# Single substitutions in a minibinder against a nucleotide modification associated domain-containing protein

Target sequence: MTLHSYVIEHDMGFAPNPFHRRCSLAACKPLVRASATLGDYVMGTGTAHNDMRQHLIYWMHIDEIVDFDAYWNDPHFRRKRPVMHGSMAQRHGDNIYHSLPGGGFFQADSFHSQDDGQPDPANRDRDTGRTQRVLLARNFAYYGKHARSIPDEFRGFIKKGPGHRNKFAAANLAYFMEWLLADPARGYIAEPTDWR

Starting binder sequence: MTRQEMIDEAVERFRADPAAYVEAAVAALMADGEEYDEEYIGMLRESLRGGDIDAFREFLEEMDDDQLRAFLADMRSR

This is the structural model for those sequences.
Amino acid sequence: MTLHSYVIEHDMGFAPNPFHRRCSLAACKPLVRASATLGDYVMGTGTAHNDMRQHLIYWMHIDEIVDFDAYWNDPHFRRKRPVMHGSMAQRHGDNIYHSLPGGGFFQADSFHSQDDGQPDPANRDRDTGRTQRVLLARNFAYYGKHARSIPDEFRGFIKKGPGHRNKFAAANLAYFMEWLLADPARGYIAEPTDWR
Amino acid sequence: MTRQEMIDEAVERFRADPAAYVEAAVAALMADGEEYDEEYIGMLRESLRGGDIDAFREFLEEMDDDQLRAFLADMRSR
């Protein structure tokens, strides 16, 4: 079991997407998406701009990994496709890629497309270039605006600066995981920190 | 300089000579003094040595303004 810890730059419910009874990571963080395996945990912490640098926004326990085409074509994840004229949750759907004949990827009108709905090549290349993997979890807690304060003894689990961490001393990891899982709340708990 | 101007300059410097900045990026990742999985660091090096602009831009976008200023200053010195 590996824990992947990173800072969520833009918590709009897009990456991670906690809606519709599945937490998904389908965009951003290509190196986490490329390396994570079933049974791993992913956690995201807040930014200094929101005064949430030492706050847990979410965690997910990965139980399914699919590629973009499988995600796009599975009826169970159709509600994860964005509806840009809908609610905030619908506008931040993360099911936005599928392969094209001859190569490359379709990008839906989404949080990662341009304002006029045209594809955004920089976001598309970042999201699809390293990996096509989508991480999924039924067992997750997305706290959002109700983010949990992380005790100072565990601040070493918070990524400081860019990238992510996934190497921790085994004894320390066991204590942190005990704290993490001790709270019984599961699923979508409060709205994303950056909504408003 | 605005944040976006700093990112744009850093990306253009990386585009011109990616190899020159791989170790600067690794140093910025590891600046917190924590231990890192060698396989992960290897993946980052491989991506950046390949000139992956989008990986580099994402890396920059994950820095705060102070980190970005320091990183660009480091890039300019190399």

The target was a nucleotide modification associated domain-containing protein from Pseudomonadota, and the binder was a helical miniprotein of 78 residues. The site on the target combined helical residues (Pro30, Leu31, Ser35, Ala122, Asp125 and Arg126) with loop residues (Glu9, Lys29, Arg130 and the stretch from Lys159 to Lys167).

All structures and effects on binding were computed, not measured. Each trial made one substitution in the running best, initially the starting design, and was compared with it.

## E62D

With E62D, the binder's engagement with the target was predicted to be greatly impaired. Glu62, in binder helix 4, had formed a salt bridge with target Lys29, hydrogen-bonded to the Gly163 backbone and lain against Glu9 and Pro162. The variant could not be placed reliably on the target. Aspartate keeps the charge but is one methylene shorter, so it may have failed to reach these partners.

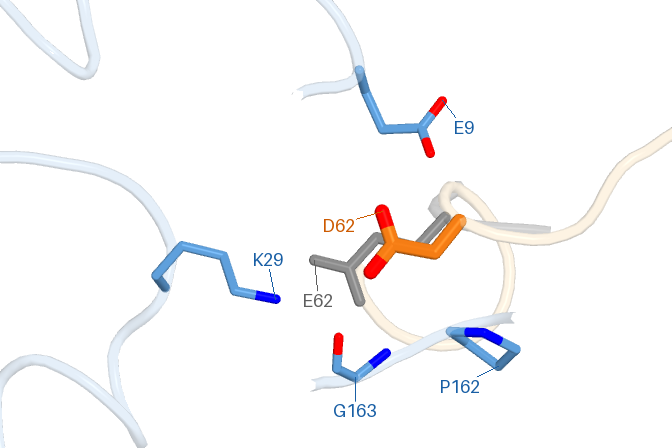
E62D overlaid on the earlier design's pose, with the old side chain in gray, the new one in orange and target Glu9, Lys29, Pro162 and Gly163 in blue. These views use one predicted model apiece and draw its polar contacts as dashes; the description keeps to bonds found in a majority of the models.

## D37S

When D37S was applied, binding was expected to weaken. Asp37, in a binder loop, had only grazed target Asn166 and Lys167, yet the serine variant had no well-defined binding position. Such marginal contacts did not explain the loss.

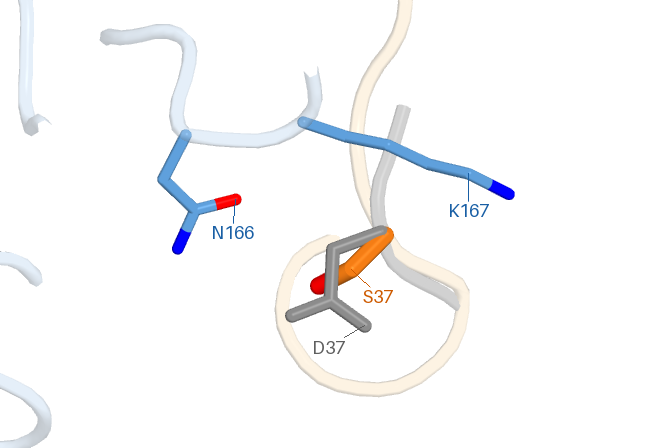
D37S overlaid on the earlier design's pose, with target Asn166 and Lys167.

## E62L

The E62L variant's affinity was estimated to be lower than that of the running best. Its placement was uncertain, and leucine could supply neither the salt bridge from helix 4 to target Lys29 nor the hydrogen bond to Gly163. Together with E62D, this suggested that the position needed both the reach and the carboxylate of glutamate.

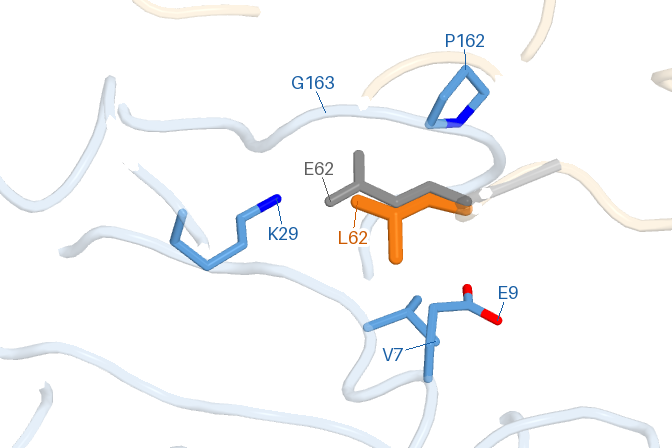
E62L overlaid on the earlier design's pose, with target Val7, Glu9, Lys29, Pro162 and Gly163.

## D64S

D64S was predicted to render the binder much less potent at binding the target. Asp64, in the loop after binder helix 4, had made only glancing contact with target Arg53. No dependable arrangement of the complex emerged with serine, an effect larger than that contact could account for.

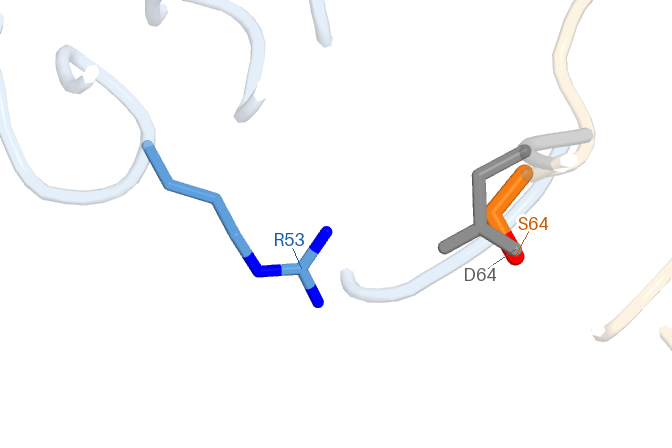
D64S overlaid on the earlier design's pose, with target Arg53.

## E34Y

Once the binder took on E34Y, its modelled engagement was severely impaired. Binder loop residue Glu34 had rested against target Arg165 and formed a salt bridge with it, whereas the variant lacked a convincing bound position. A bulky, rigid ring probably fitted this spot less well than a flexible polar side chain.

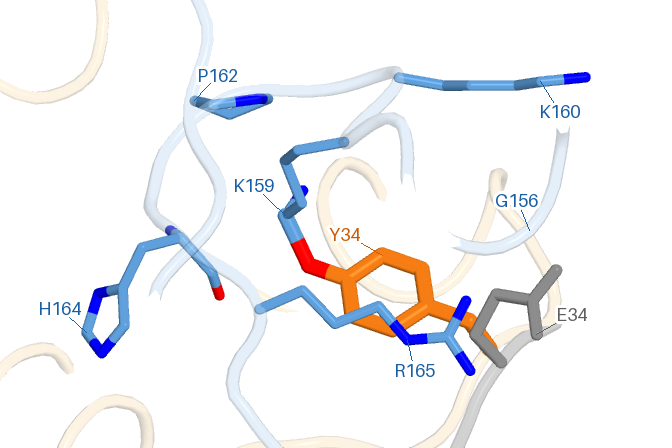
E34Y with target Lys159, His164, Arg165 and nearby residues.

## D64E

When D64E was introduced, predicted binding weakened sharply. The binder's loop aspartate had been only at the fringe of target Arg53, and the glutamate variant could not be positioned with confidence. Since both serine and a longer acid fared poorly, aspartate may have supported the local shape of the binder, although the interface contacts offered no explanation.

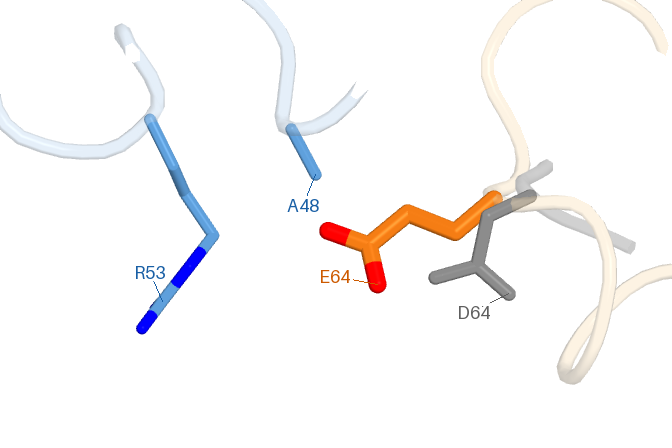
D64E with target Ala48 and Arg53.

## D54A

The D54A variant's affinity was estimated to be much higher than that of the running best. Asp54, in binder helix 4, had lain against target Asp125 and Arg126, bringing its negative charge close to that of Asp125. Alanine kept contact with both residues, and binder Met43 gained contact with target Leu31. Relief of charge repulsion was the likeliest reason for the gain, and D54A was carried forward.

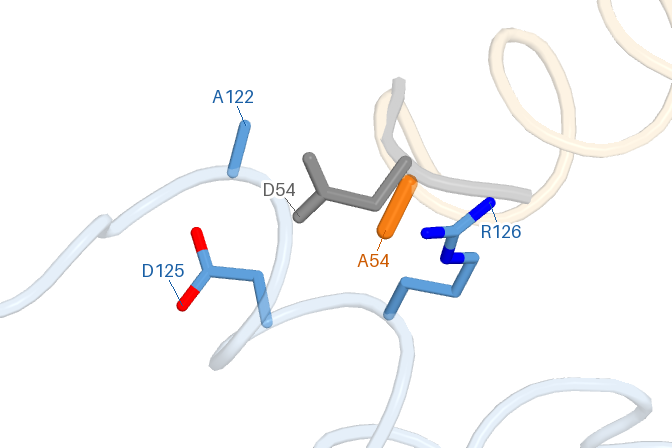
D54A with target Ala122, Asp125 and Arg126.

## E34Q

E34Q left the binder's predicted potency about the same and was not retained. In the binder loop, Gln34 stayed against target Arg165 and replaced the salt bridge with a hydrogen bond, while binder Met43 and Ser47 lost their contacts with target Arg130. Set beside E34Y, this implied that a polar side chain of glutamate's shape mattered more here than the charge itself.

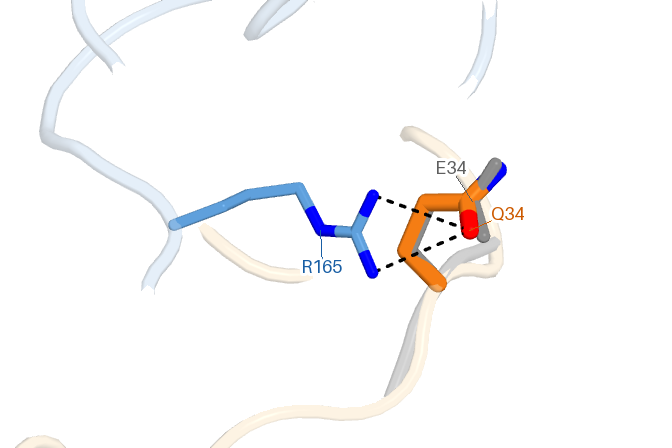
E34Q with target Arg165.

## E58W

With E58W, engagement was predicted to be roughly preserved. Glu58, in binder helix 4, had hydrogen-bonded to the backbone of target Lys29 and contacted Pro30 and Arg126. Tryptophan kept only the Arg126 contact, while binder Asp64 gained a salt bridge with target Arg53. These changes may have offset each other, and the substitution was not kept.

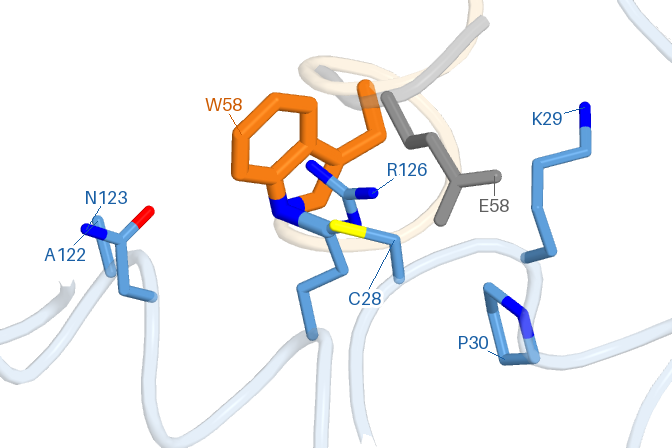
E58W with target Lys29, Pro30, Arg126 and nearby residues.

## E46K

When E46K was applied, the interaction was expected to weaken. Glu46, in binder helix 3, had lightly brushed target Arg130. Lysine made no persistent target contact, and binder Met43 lost its packing against target Leu31 and Arg130. A positive charge near Arg130 may have disfavored the close approach of this helix.

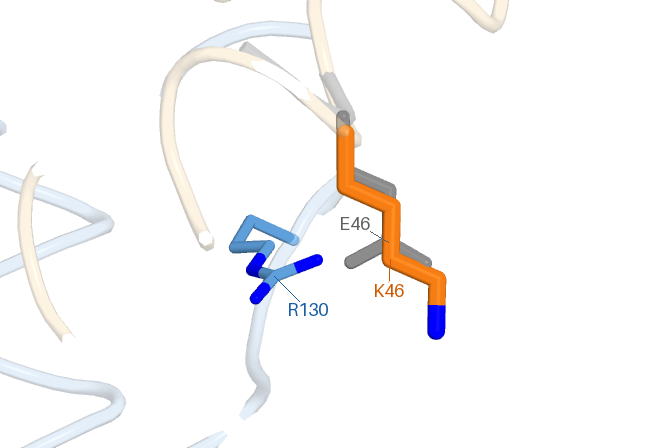
E46K with target Arg130.

## E35W

The E35W variant's estimated affinity fell far below that of the running best. Binder loop residue Glu35 had only skimmed target Arg165 and Lys167, and the tryptophan variant had no reliable binding mode. Direct contacts explained little, although the acid may have contributed longer-range attraction to these basic residues.

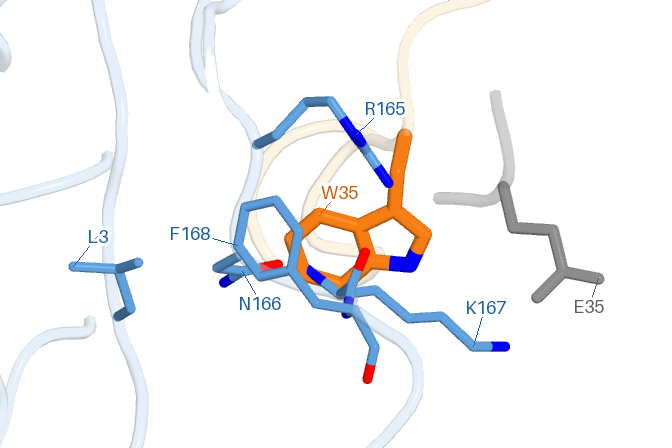
E35W overlaid on the earlier design's pose, with target Leu3, Arg165, Asn166, Lys167 and Phe168.

## E58Y

E58Y was predicted to render the binder more potent at binding the target. Like glutamate, Tyr58 in helix 4 hydrogen-bonded to the backbone of target Lys29 and contacted Pro30 and Arg126, but it also packed against Cys28 and Lys29. Tyrosine apparently added aromatic surface while preserving the interactions that tryptophan had lost. E58Y joined D54A in the running best.

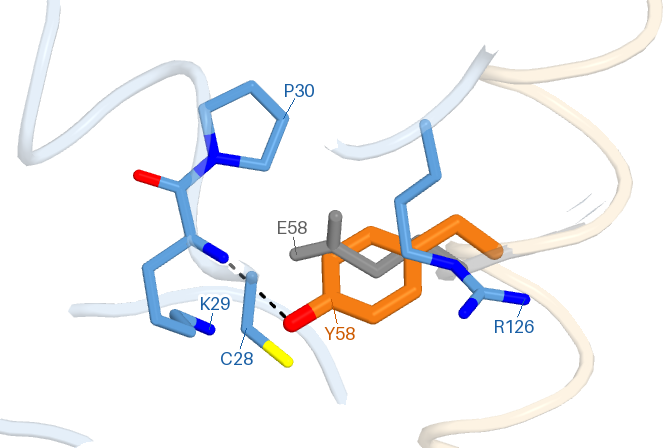
E58Y with target Cys28, Lys29, Pro30 and Arg126.

## Y40S

Once the binder took on Y40S, its computed engagement was greatly impaired. Tyr40, in binder helix 3, had packed against target Leu31 and His164 and hydrogen-bonded to both the backbone and side chain of His164. The variant's position on the target was unresolved. Serine retains a hydroxyl but presumably could not replace the reach or packing surface of the ring.

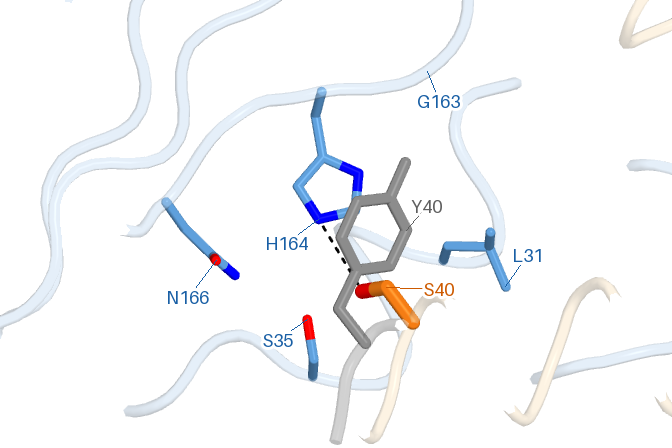
Y40S with target Leu31, Ser35, Gly163, His164 and Asn166.

## E35R

When E35R was introduced, binding was expected to weaken markedly. In the running best, binder loop residue Glu35 now lay against target Lys167, whereas the arginine variant gave no trustworthy bound arrangement. As with E35W, replacing an acid with a larger side chain beside a basic target loop probably cost attraction, and arginine may have added repulsion.

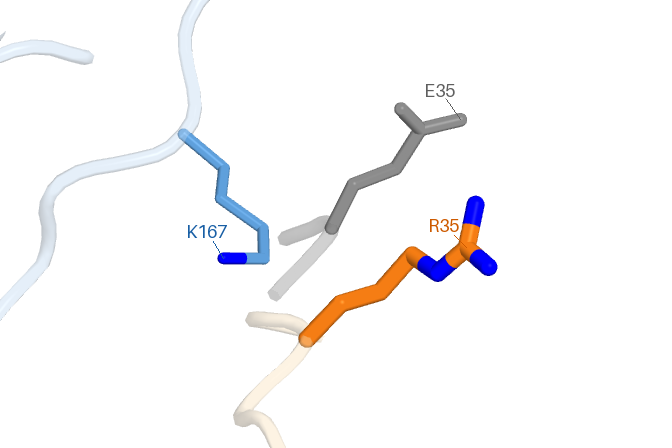
E35R with target Lys167.

## E46Q

The E46Q variant's affinity was estimated to be much lower than that of the running best. By this stage, Glu46 in binder helix 3 formed a salt bridge with target Arg130. Glutamine held no lasting target contact, and binder Met43 lost contact with target Ser35. The losses with both glutamine and lysine pointed to a need for negative charge here.

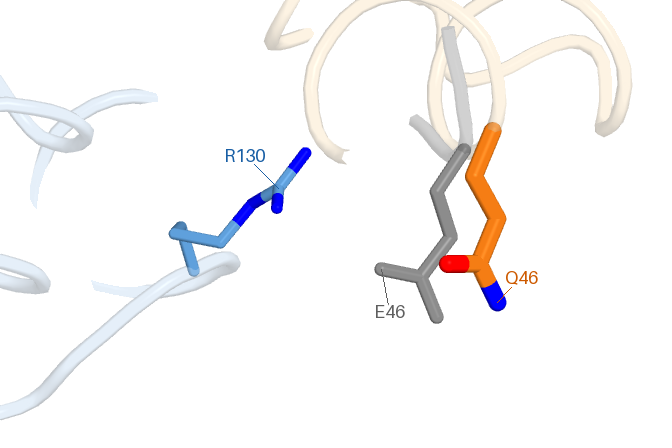
E46Q with target Arg130.

## D32E

D32E was predicted to make the binder far less potent at binding the target. Asp32, in a binder loop, had formed a salt bridge with target Lys159 and rested against Lys160. The variant could not be placed with any certainty. Because the charge was unchanged, the extra methylene may have misaligned the carboxylate or disturbed the loop.

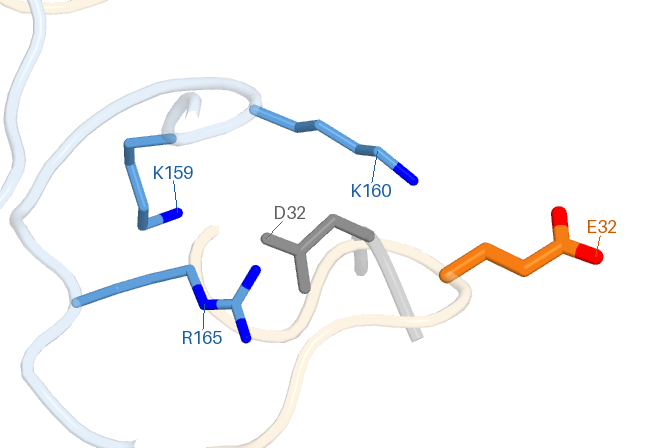
D32E with target Lys159, Lys160 and Arg165.

## A55I

With A55I, engagement with the target was predicted to be enhanced. Ala55, in binder helix 4, had made no consistent target contact, whereas isoleucine reached target Pro30 and Leu31. Binder Tyr58 gained a hydrogen bond to target Lys29, and binder Phe59 gained contact with target Leu31 and Gly163. Binder Asp32, Met43 and Leu44 lost packing against target Lys160, Ser35 and Leu31, respectively. Better coverage of the nonpolar patch seemed to outweigh those losses, and A55I was carried forward.

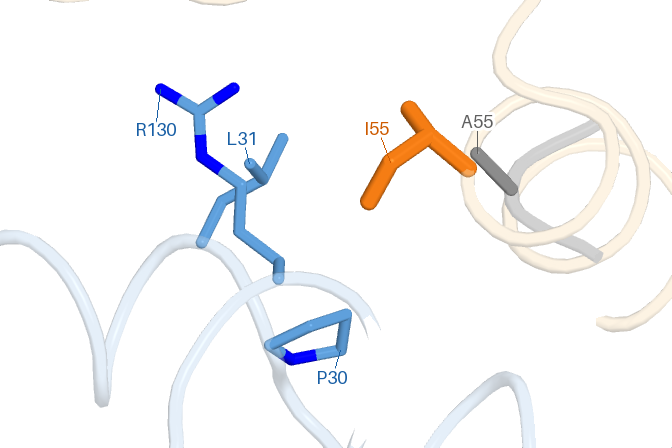
A55I with target Pro30, Leu31 and Arg130.

## Y36Q

When Y36Q was applied, modelled binding weakened greatly. Binder loop residue Tyr36 had hydrogen-bonded to target Lys159 and packed against Lys159 and Arg165. Glutamine kept the Arg165 contact and bonded to the target His164 backbone, but no longer engaged Lys159. Binder Asp32 traded its salt bridge with Lys159 for contact with Lys160, and binder Glu34 switched its salt bridge from Arg165 to Lys159. Binder Met43 also lost contact with target Arg130. The aromatic ring may therefore have organized the surrounding charge pairs.

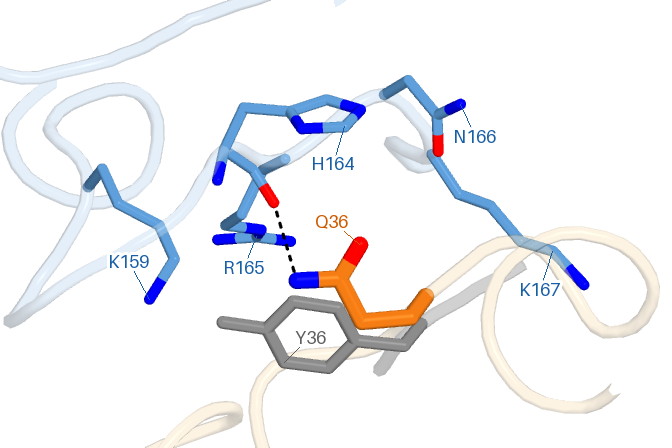
Y36Q with target Lys159, His164, Arg165, Asn166 and Lys167.

## D54A/A55I/E58Y

The highest-ranked design of the series carried D54A/A55I/E58Y, all in helix 4. It was predicted to bind far better than the starting design, and its interface was modelled with confidence.

Final binder sequence: MTRQEMIDEAVERFRADPAAYVEAAVAALMADGEEYDEEYIGMLRESLRGGDIAIFRYFLEEMDDDQLRAFLADMRSR

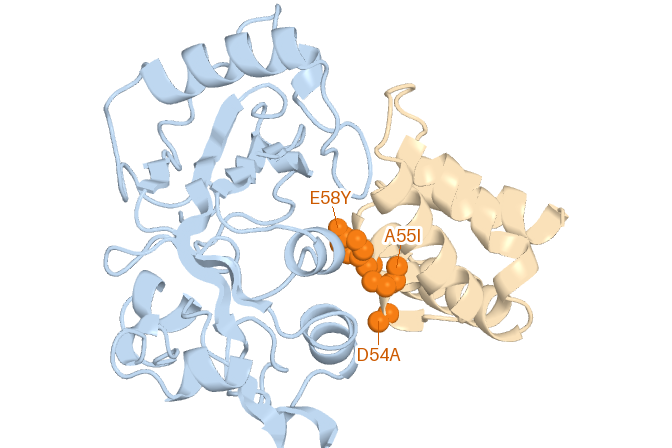
The whole final complex, with the target in pale blue, the binder in pale orange and the D54A/A55I/E58Y side chains as orange spheres.

Along binder helix 4, the predictions favored a small neutral residue at position 54 beside target Asp125, a branched hydrophobic residue at 55 against target Pro30 and Leu31, and a tyrosine at 58 that both packed and hydrogen-bonded at target Lys29. They also favored a full-length glutamate at 62, reaching target Lys29 and Gly163. Binder Phe59 and Met63 covered target Pro162, and binder Glu61 paired with target Arg126, although these positions were not varied.

Facing the target's basic loop from Lys159 to Lys167, the predictions favored tyrosines at binder positions 36 and 40, aspartate at 32, glutamate at 35, and glutamate or glutamine at 34. Opposite target Arg130, they favored an acid at 46. They argued against placing like charges across the interface, altering the length of salt-bridging acids, putting bulky aromatics at 34 or 35, and exchanging the tyrosines at 36 and 40 for smaller polar residues. They also favored leaving binder Asp37 and Asp64 in place, since sparse contact with the target did not make a residue safe to replace.